# Reading an antibody interface on a MazG domain

The surface this antibody covers runs from a helical face with an exposed tryptophan, across several loops, to a patch rich in acidic side chains. It belongs to an Actinomycetes protein containing a putative NTP pyrophosphohydrolase MazG catalytic core domain.

Target sequence: MANRPPENWRAWMAQVARDVEAGILGPECADAAEMYSDSFLRATDSALEAFEEEMRGLTSPSDDEVFGTVERVVLALNAVDEDPGHDGAGYCTDEREQLCEYIDLTLGEHGVDVAALAARRGINRAEITDAWRDW

Starting antibody Fv: VH: EVQLVESGGGLVQPGGSLRLSCAASGFTMDLDVMNWVRQAPGKGLEWVGQIRSEVNSYTTHYAESVKGRFTISRDDSKNSLYLQMNSLKTEDTAVYYCARRFLQLRSYIAYWGQGTTVTVSS VL: DIVMTQTPLSLSVTPGQPASISCKSSQSLLERKGYTYLNWVLQKPGQSPQRLIYEVSNLYSGVPDRFSGSGSGTDFTLKISRVEAEDVGVYYCMQTYKYLTFGQGTKLEIK

Computed backbone of the complex, before any changes:
């Protein structure tokens, strides 16, 4: 199972800090080692964990049930992105790509043929979150 | 000191194959997005493709001009990036660079390699 | 695909004089949260590309302060306040909003 994106972001921040300390990265990179507040990372983890738990509870779900789970996780992530309590942390292009890929992979791990699901809805596979996503 | 060193370039006939390597030292690339960029003689820089880390299932993306012919792979245990080039065309003649991108710095390309030359000609 | 267009493609400058290079993208590089995915790189004669500016206006470590970047959205400018002989090379703007795309390059020469 792929790591949740916040695990990658924590590891990345730690690597930046080490690289700045070692002189591999210049001091202009130091702020990036603290780019994601801990509360932001935990809130993102919680949203993804709830999505995973919801998917584990489904048996032979309809397309609407699957899109319902996608809607719920995307709306939870919207709330994380908009929360001023995370010290300005938020989802930009790189975070979006990782989160959307994680959602796609999680659906696939639970037996959803995401390409077919998207085709039946008349959308591209890359668009399965677009209807609800504010980030 | 950080280095990216490309190798495997050479002369090949159209329709042939080559495999390029990029050896990273001075950092561990296992969390990075690694890129291939090329430059045809007398021309500008052109992105070839990228490969993400193991945690993102080594997902790859390619420029349309090479899709289906080129394959990017990596071996993090050897700190190395690879480009398999098949069905080579004369327009693939270029210096090929690898480049390290830090995800979290948005626009930041941390390091460029030294380049290796591929010549596709009859 | 995001197309990057540089002007001029060639620039000949007397040492000590300023230089200015324009870059225009086919779509906005401004991200929500205010990040702008525009970089500048320099390729000196016979060398690999080297990093110059990230996120429009931020100099990489070791880049002289005579270099500056500005712009927003789709229109960007690189300026050199006083050109020196070591500045000779080809300057590329590069977007990282979606993968990587480069401008055509601007060759800077000394008169």
């Amino acid at each position: 199972m792929a790591n949740r994106p916040p695990e990658n972001w924590r590891a990345w921040m730690a690597q930046v800090a080490r690289d700045v300390e070692a002189g591999i990265l210049g001091p202009e990179c130091a702020d990036a080692a603290e780019m994601y507040s801990d509360s932001f990372l935990r809130a993102t983890d919680s949203a993804l964990e709830a999505f995973e738990e919801e998917m584990r509870g489904l048996t032979s779900p309809s397309d609407d049930e699957v899109f319902g789970t996608v809607e719920r996780v995307v709306l939870a992530l919207n709330a994380v992105d908009e929360d001023p309590g995370h010290d300005g942390a938020g989802y930009c292009t790189d975070e979006r790509e990782q989160l959307c890929e994680y959602i796609d992979l999680t659906l696939g791990e639970h037996g959803v043929d995401v390409a077919a699901l998207a085709a039946r809805r008349g959308i591209n596979r890359a668009e399965i979150t677009d209807a609800w996503r504010d980030w | 000191e950080v280095q990216l060193v490309e190798s495997g370039g050479g002369l090949v006939q159209p329709g042939g194959s080559l495999r390029l390597s990029c050896a990273a030292s001075g950092f561990t690339m296992d969390l990075d997005v690694m890129n291939w960029v090329r430059q045809a003689p007398g021309k500008g820089l052109e992105w070839v493709g990228q490969i993400r880390s193991e945690v993102n299932s080594y997902t790859t993306h390619y420029a349309e001009s090479v899709k289906g012919r080129f394959t990017i792979s990596r071996d993090d245990s050897k700190n190395s990036l690879y480009l398999q080039m098949n069905s080579l065309k004369t327009e693939d003649t270029a210096v090929y660079y690898c480049a390290r991108r830090f995800l979290q710095l948005r626009s930041y390309i941390a390091y460029w390699g030294q380049g290796t030359t591929v010549t596709v000609s009859s | 695909d995001i197309v990057m267009t540089q002007t001029p493609l060639s620039l000949s400058v007397t040492p000590g004089q300023p230089a200015s290079i324009s870059c225009k993208s086919s779509q906005s590089l401004l991200e929500r949260k205010g990040y702008t995915y525009l970089n500048w790189v320099l390729q000196k004669p016979g060398q690999s590309p080297q990093r110059l500016i990230y996120e429009v206006s931020n100099l990489y470590s070791g880049v002289p302060d005579r270099f500056s970047g500005s712009g927003s959205g789709t229109d960007f400018t690189l300026k050199i306040s006083r050109v020196e002989a070591e500045d000779v090379g080809v300057y590329y703007c590069m977007q990282t909003y979606k993968y990587l795309t480069f401008g055509q390059g601007t060759k800077l020469e000394i008169k």

Every verdict on binding here is computed from predicted structures, and nothing is measured. Numbering is sequential along each chain, and each mutant is built on the current lead and compared with it.

## 1. What do heavy-chain F to K at position 102, heavy-chain L to H at position 105 and light-chain R to L at position 32 do?

Together they are predicted to be harmful. In the lead, heavy-chain F102 rests against target W12 and L25, heavy-chain L105 meets target C29 and A32, and light-chain R32 pairs with target D81. The mutant cannot be placed reliably, and no single mutation can be blamed.

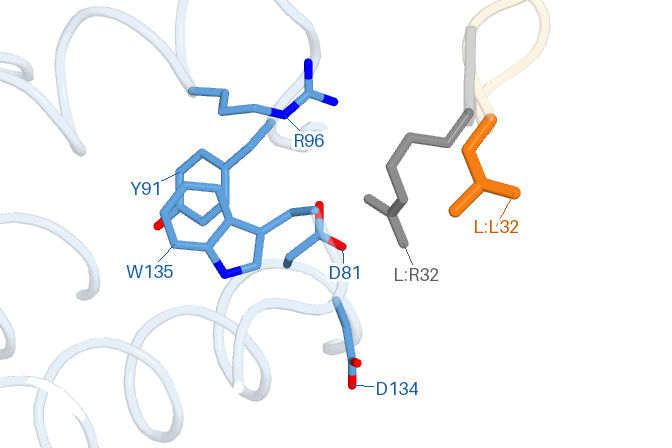
Light-chain R (gray) to L (orange) at position 32, overlaid on the earlier pose, with target D81, R96 and W135 in blue. Each close-up shows one of several predicted models, with close polar atoms joined by dashes; some don't hold up in repeat predictions, and the text doesn't count them.

## 2. What about heavy-chain L to Y at position 31, heavy-chain R to L at position 106 and light-chain Y to G at position 37?

This set is predicted to be harmful. Heavy-chain residue 31 trades target A11 and W12 for Q15, while heavy-chain residue 106 loses its packing and its salt bridge to target E95. Light-chain residue 37 stops grazing target C92. These losses may outweigh the contacts gained elsewhere.

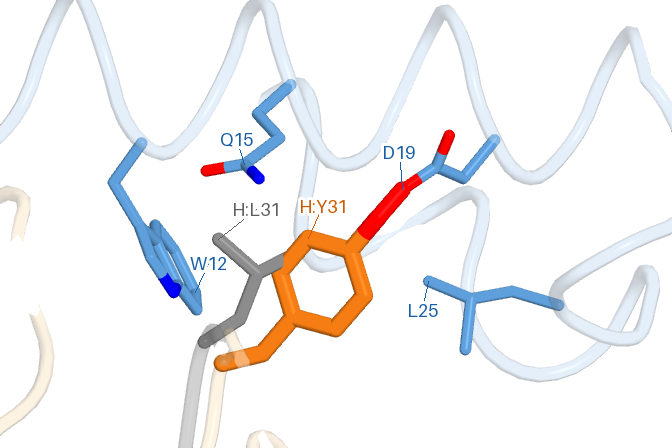
Heavy-chain L to Y at position 31 near target W12 and Q15, with the old binder overlaid on the new pose.

## 3. Does light-chain Y to T at position 60 matter?

It is predicted to be harmless but no better, so the lead stays. Either side chain only brushes target E28.

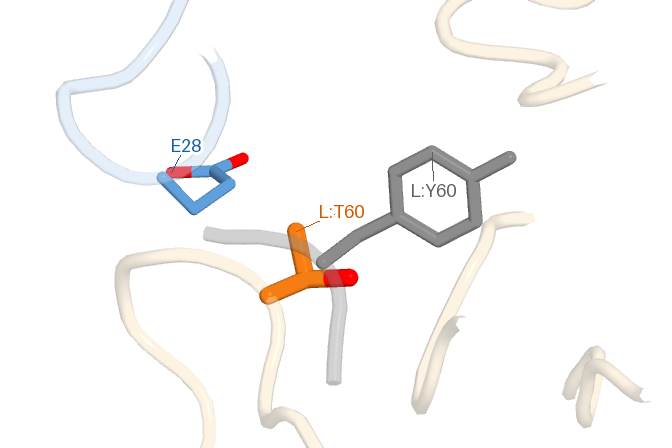
Light-chain Y to T at position 60, beside target E28.

## 4. How do heavy-chain Q to S at position 104, L to T at position 105 and R to K at position 106 fare?

The prediction is neutral, and they are not kept. These residues give up target W12, C29, A32, Y36, C92 and E95, but retain M35 and gain hydrogen bonds to D94. The new bonds may offset the losses.

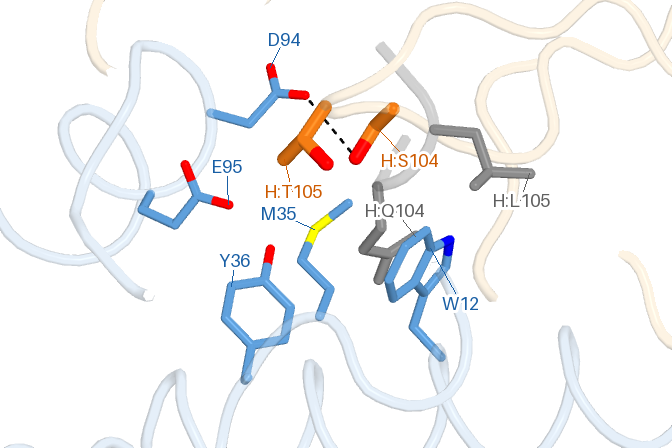
Heavy-chain Q to S at position 104 and L to T at position 105 near target M35 and D94, with the old binder overlaid on the new pose.

## 5. What follows from heavy-chain S to I at position 57?

The mutation is predicted to be harmless, and the lead stands. Serine has no stable target contact, whereas isoleucine reaches the target's L105, with no evident benefit.

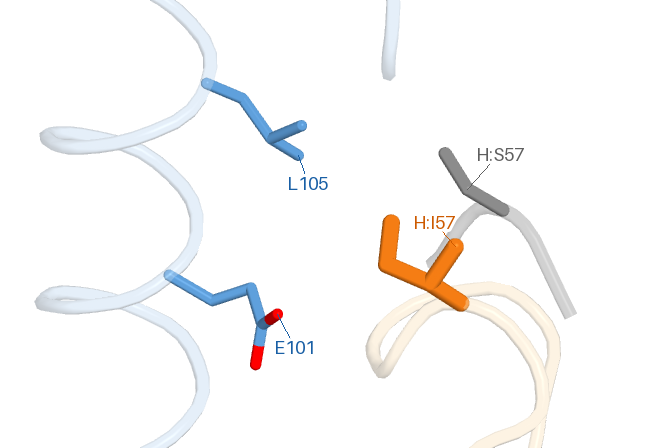
Heavy-chain S to I at position 57, near target E101 and L105.

## 6. What happens with light-chain R to F at position 32?

It is predicted to be very harmful. Arginine forms a salt bridge with target D81 and lies against W135, while the mutant has no trustworthy pose. An aromatic ring could offer packing, but probably cannot replace the charge.

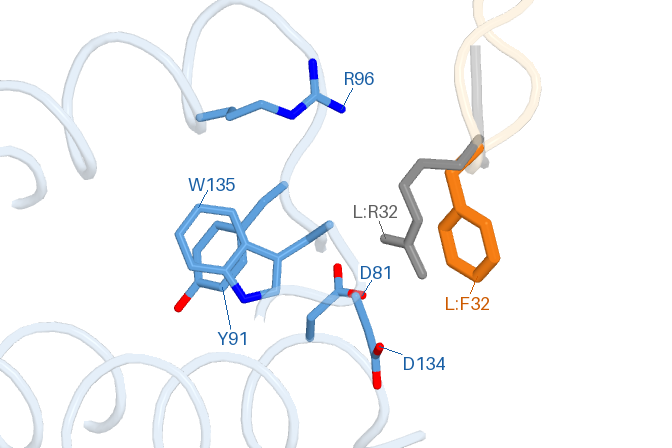
Light-chain R to F at position 32, overlaid on the earlier pose near target D81 and W135.

## 7. And heavy-chain R to N at position 52?

This one comes out neutral in prediction and is set aside. Neither residue holds the target steadily here, and a new hydrogen bond from heavy-chain Q104 to target Y36 brings no clear advantage.

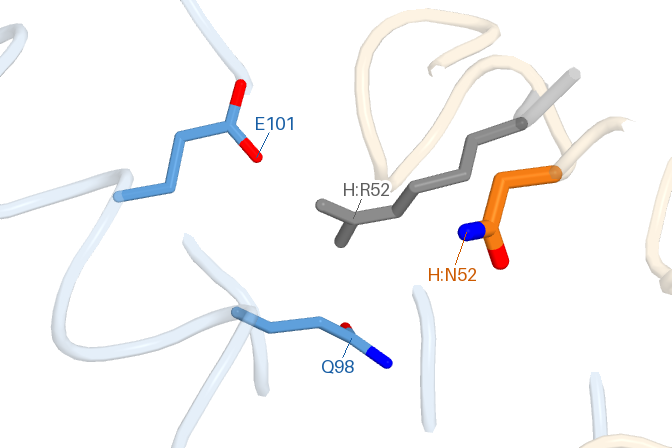
Heavy-chain R to N at position 52, near target Q98 and E101.

## 8. What does heavy-chain L to F at position 31 do?

It is predicted to be helpful, and this mutant becomes the current lead. Phenylalanine keeps leucine's contacts with target A11 and W12 and adds Q15, suggesting that the broader ring covers this helix better. Heavy-chain Q104 also gains a hydrogen bond to target Y36.

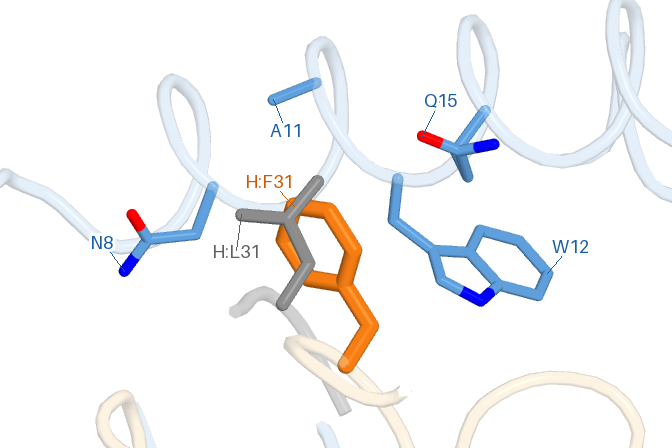
Heavy-chain L to F at position 31, with target A11, W12 and Q15.

## 9. How does heavy-chain F to Y at position 31 compare?

Tyrosine is predicted to be harmful, so phenylalanine stays. Both touch target A11, W12 and Q15, so local contacts do not explain the difference. The hydroxyl may shift the fit, since heavy-chain L105 loses target A32.

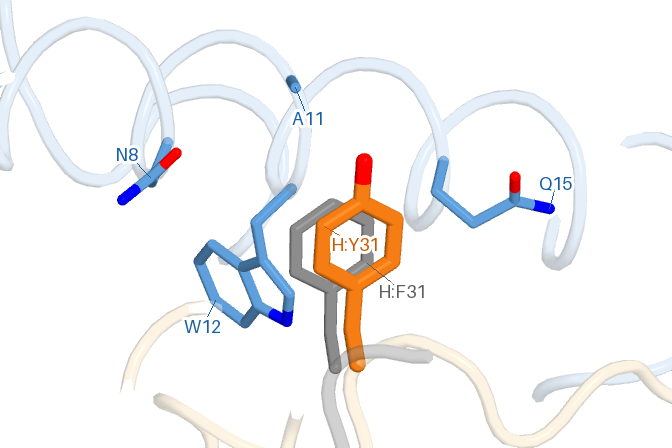
Heavy-chain F to Y at position 31, with target A11, W12 and Q15.

## 10. What comes of light-chain E to D at position 31?

The predicted effect is very harmful. Glutamate sits against target C92 and hydrogen-bonds to both the backbone and side chain of T93, but no dependable pose emerges with aspartate. The charge is unchanged, so being one carbon shorter is the likely problem.

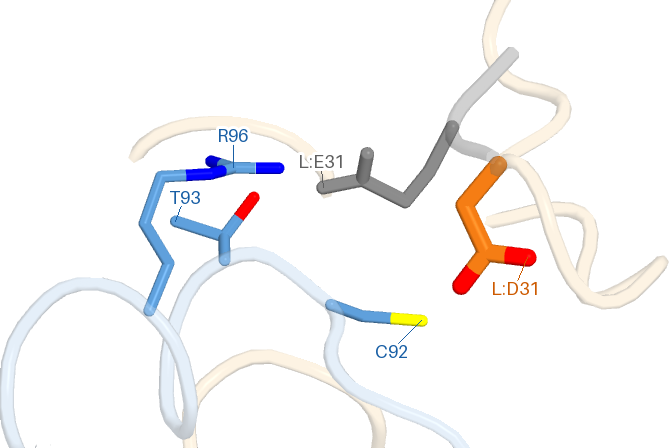
Light-chain E to D at position 31, with target C92, T93 and R96.

## 11. What about heavy-chain R to W at position 101?

Tryptophan is predicted to be helpful and joins the lead. Arginine only skims target D94, and tryptophan has no lasting target contact, so the contacts leave this gain unexplained.

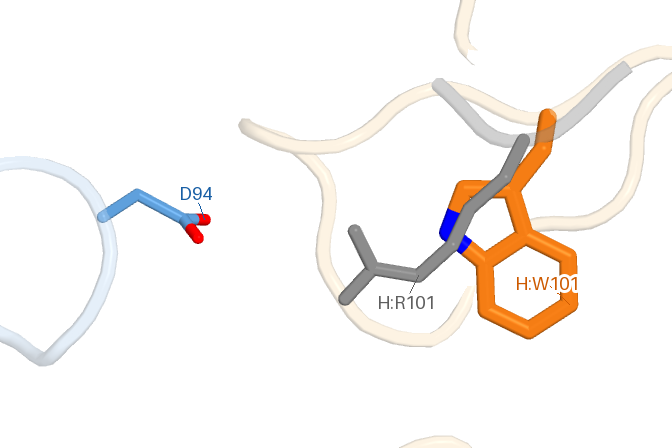
Heavy-chain R to W at position 101, near target D94.

## 12. Does light-chain K to N at position 33 matter?

Yes, it is predicted to be harmful. Lysine makes a salt bridge with target D81, hydrogen-bonds to its backbone and touches G90 and C92. Asparagine keeps only C92, probably because it lacks both reach and charge. Contacts with target I24 and E28 also fall away elsewhere.

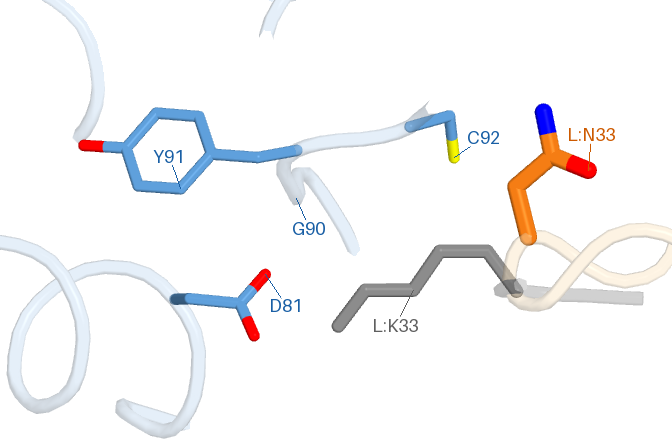
Light-chain K to N at position 33, with target D81, G90 and C92.

## 13. How does heavy-chain N to D at position 56 fare?

It is predicted to be harmless, without displacing the lead. A glancing contact with target Q98 becomes a hydrogen bond, but heavy-chain L103 leaves target D94, and heavy-chain R52 switches its salt bridge from target E97 to D94. The changes may cancel.

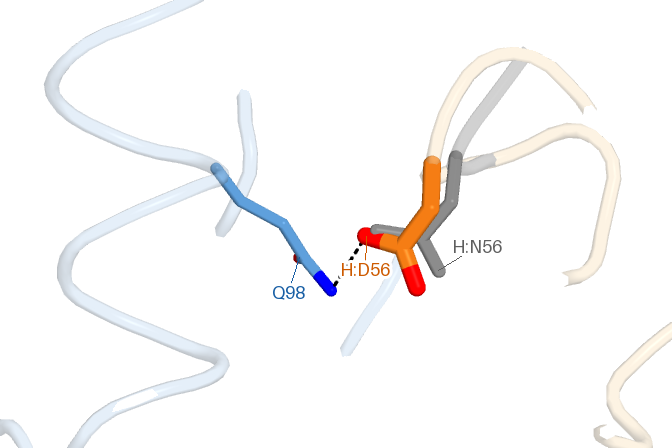
Heavy-chain N to D at position 56, beside target Q98.

## 14. What do heavy-chain V to I at position 55, W to R at position 101 and L to G at position 103 do?

The combination is predicted to be helpful, and all three carry forward. Isoleucine keeps target N8 and adds Q98. Glycine gives up leucine's packing against target D94, while the restored arginine now forms a salt bridge there. Heavy-chain R52 and N56 also engage target E101. Removing leucine may open D94 to a charged partner, though no mutation can be credited alone.

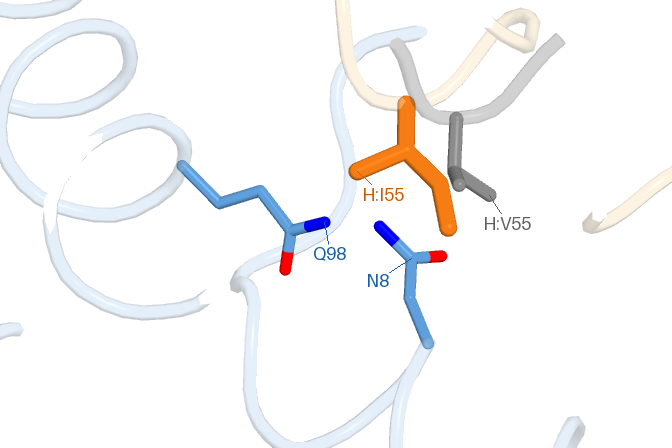
Heavy-chain V to I at position 55, with target N8 and Q98.

## 15. What happens with heavy-chain F to L at position 102?

Leucine is predicted to be helpful and enters the lead. It keeps target L25 but loses W12 and V16, while heavy-chain N56 settles against target Q98. Lost contacts do not explain a gain, though a smaller side chain might let the loop sit more comfortably.

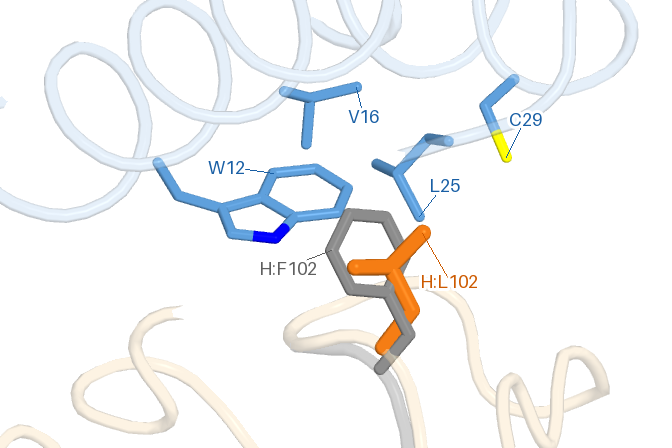
Heavy-chain F to L at position 102, with target W12, V16 and L25.

## 16. What about heavy-chain F to H at position 31, heavy-chain L to I at position 102 and light-chain Y to M at position 35?

As a group they are predicted to be harmless, and the lead is unchanged. Histidine loses target Q15 but keeps A11 and W12, isoleucine still meets target L25, and methionine still covers target C92. Largely preserved packing probably accounts for the tie.

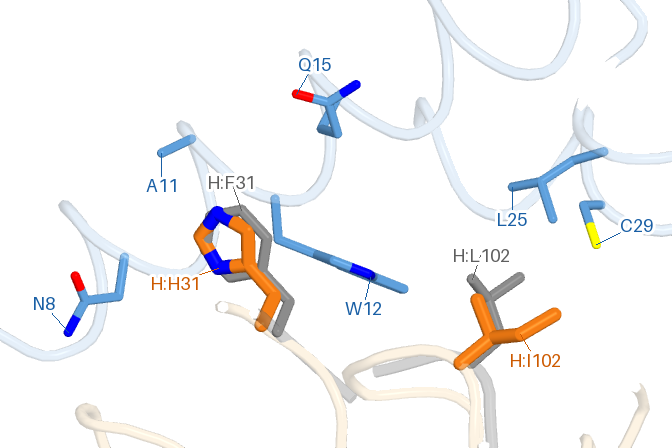
Heavy-chain F to H at position 31 and L to I at position 102, with target A11, W12, Q15 and L25.

## 17. What does light-chain Y to I at position 60 do?

Its predicted effect is neutral, and it is not kept. Both residues merely graze target E28, and added contacts elsewhere with target I24 and E28 make no clear difference.

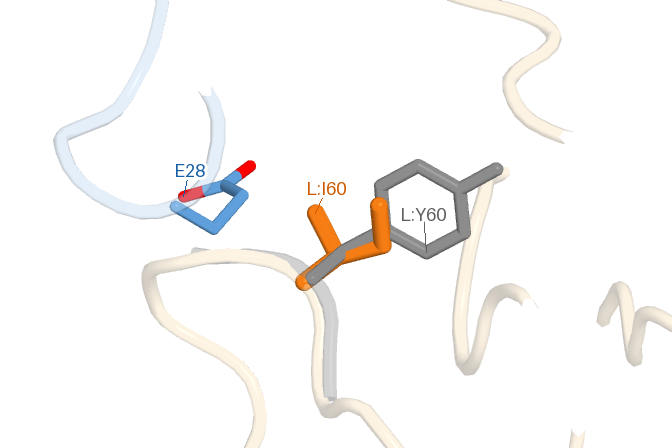
Light-chain Y to I at position 60, beside target E28.

## What this target wants

The best design is mutant 15, predicted to be far better than the start. It differs only in the heavy chain: L to F at position 31, V to I at position 55, F to L at position 102 and L to G at position 103.

Final design: VH: EVQLVESGGGLVQPGGSLRLSCAASGFTMDFDVMNWVRQAPGKGLEWVGQIRSEINSYTTHYAESVKGRFTISRDDSKNSLYLQMNSLKTEDTAVYYCARRLGQLRSYIAYWGQGTTVTVSS VL: DIVMTQTPLSLSVTPGQPASISCKSSQSLLERKGYTYLNWVLQKPGQSPQRLIYEVSNLYSGVPDRFSGSGSGTDFTLKISRVEAEDVGVYYCMQTYKYLTFGQGTKLEIK

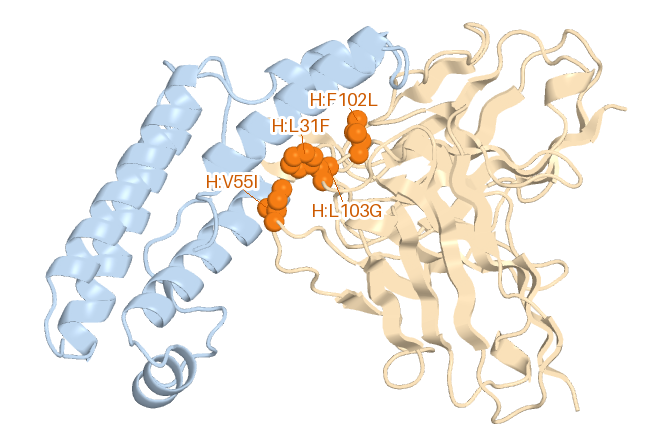
The final complex, with the target pale blue, the binder pale orange and side chains that differ from the start as orange spheres.

On the light chain, the predictions favor long, charged side chains: E31 for hydrogen bonds to target T93, and R32 and K33 for salt bridges with target D81.

On the heavy chain, they favor a ring at position 31, with phenylalanine covering target A11, W12 and Q15, and a medium aliphatic residue at position 102 against target L25. Heavy-chain I55, R101 and G103 are favored as a set, with the arginine facing target D94. Nearby, heavy-chain R52 and N56 supply charged and polar partners for target E97, Q98 and E101, although each tolerates a substitution in an earlier lead.

Light-chain position 60 and heavy-chain position 57 appear permissive. The predictions argue against tyrosine at heavy-chain position 31, against shortening light-chain E31, and against removing the positive charge from light-chain R32 or K33.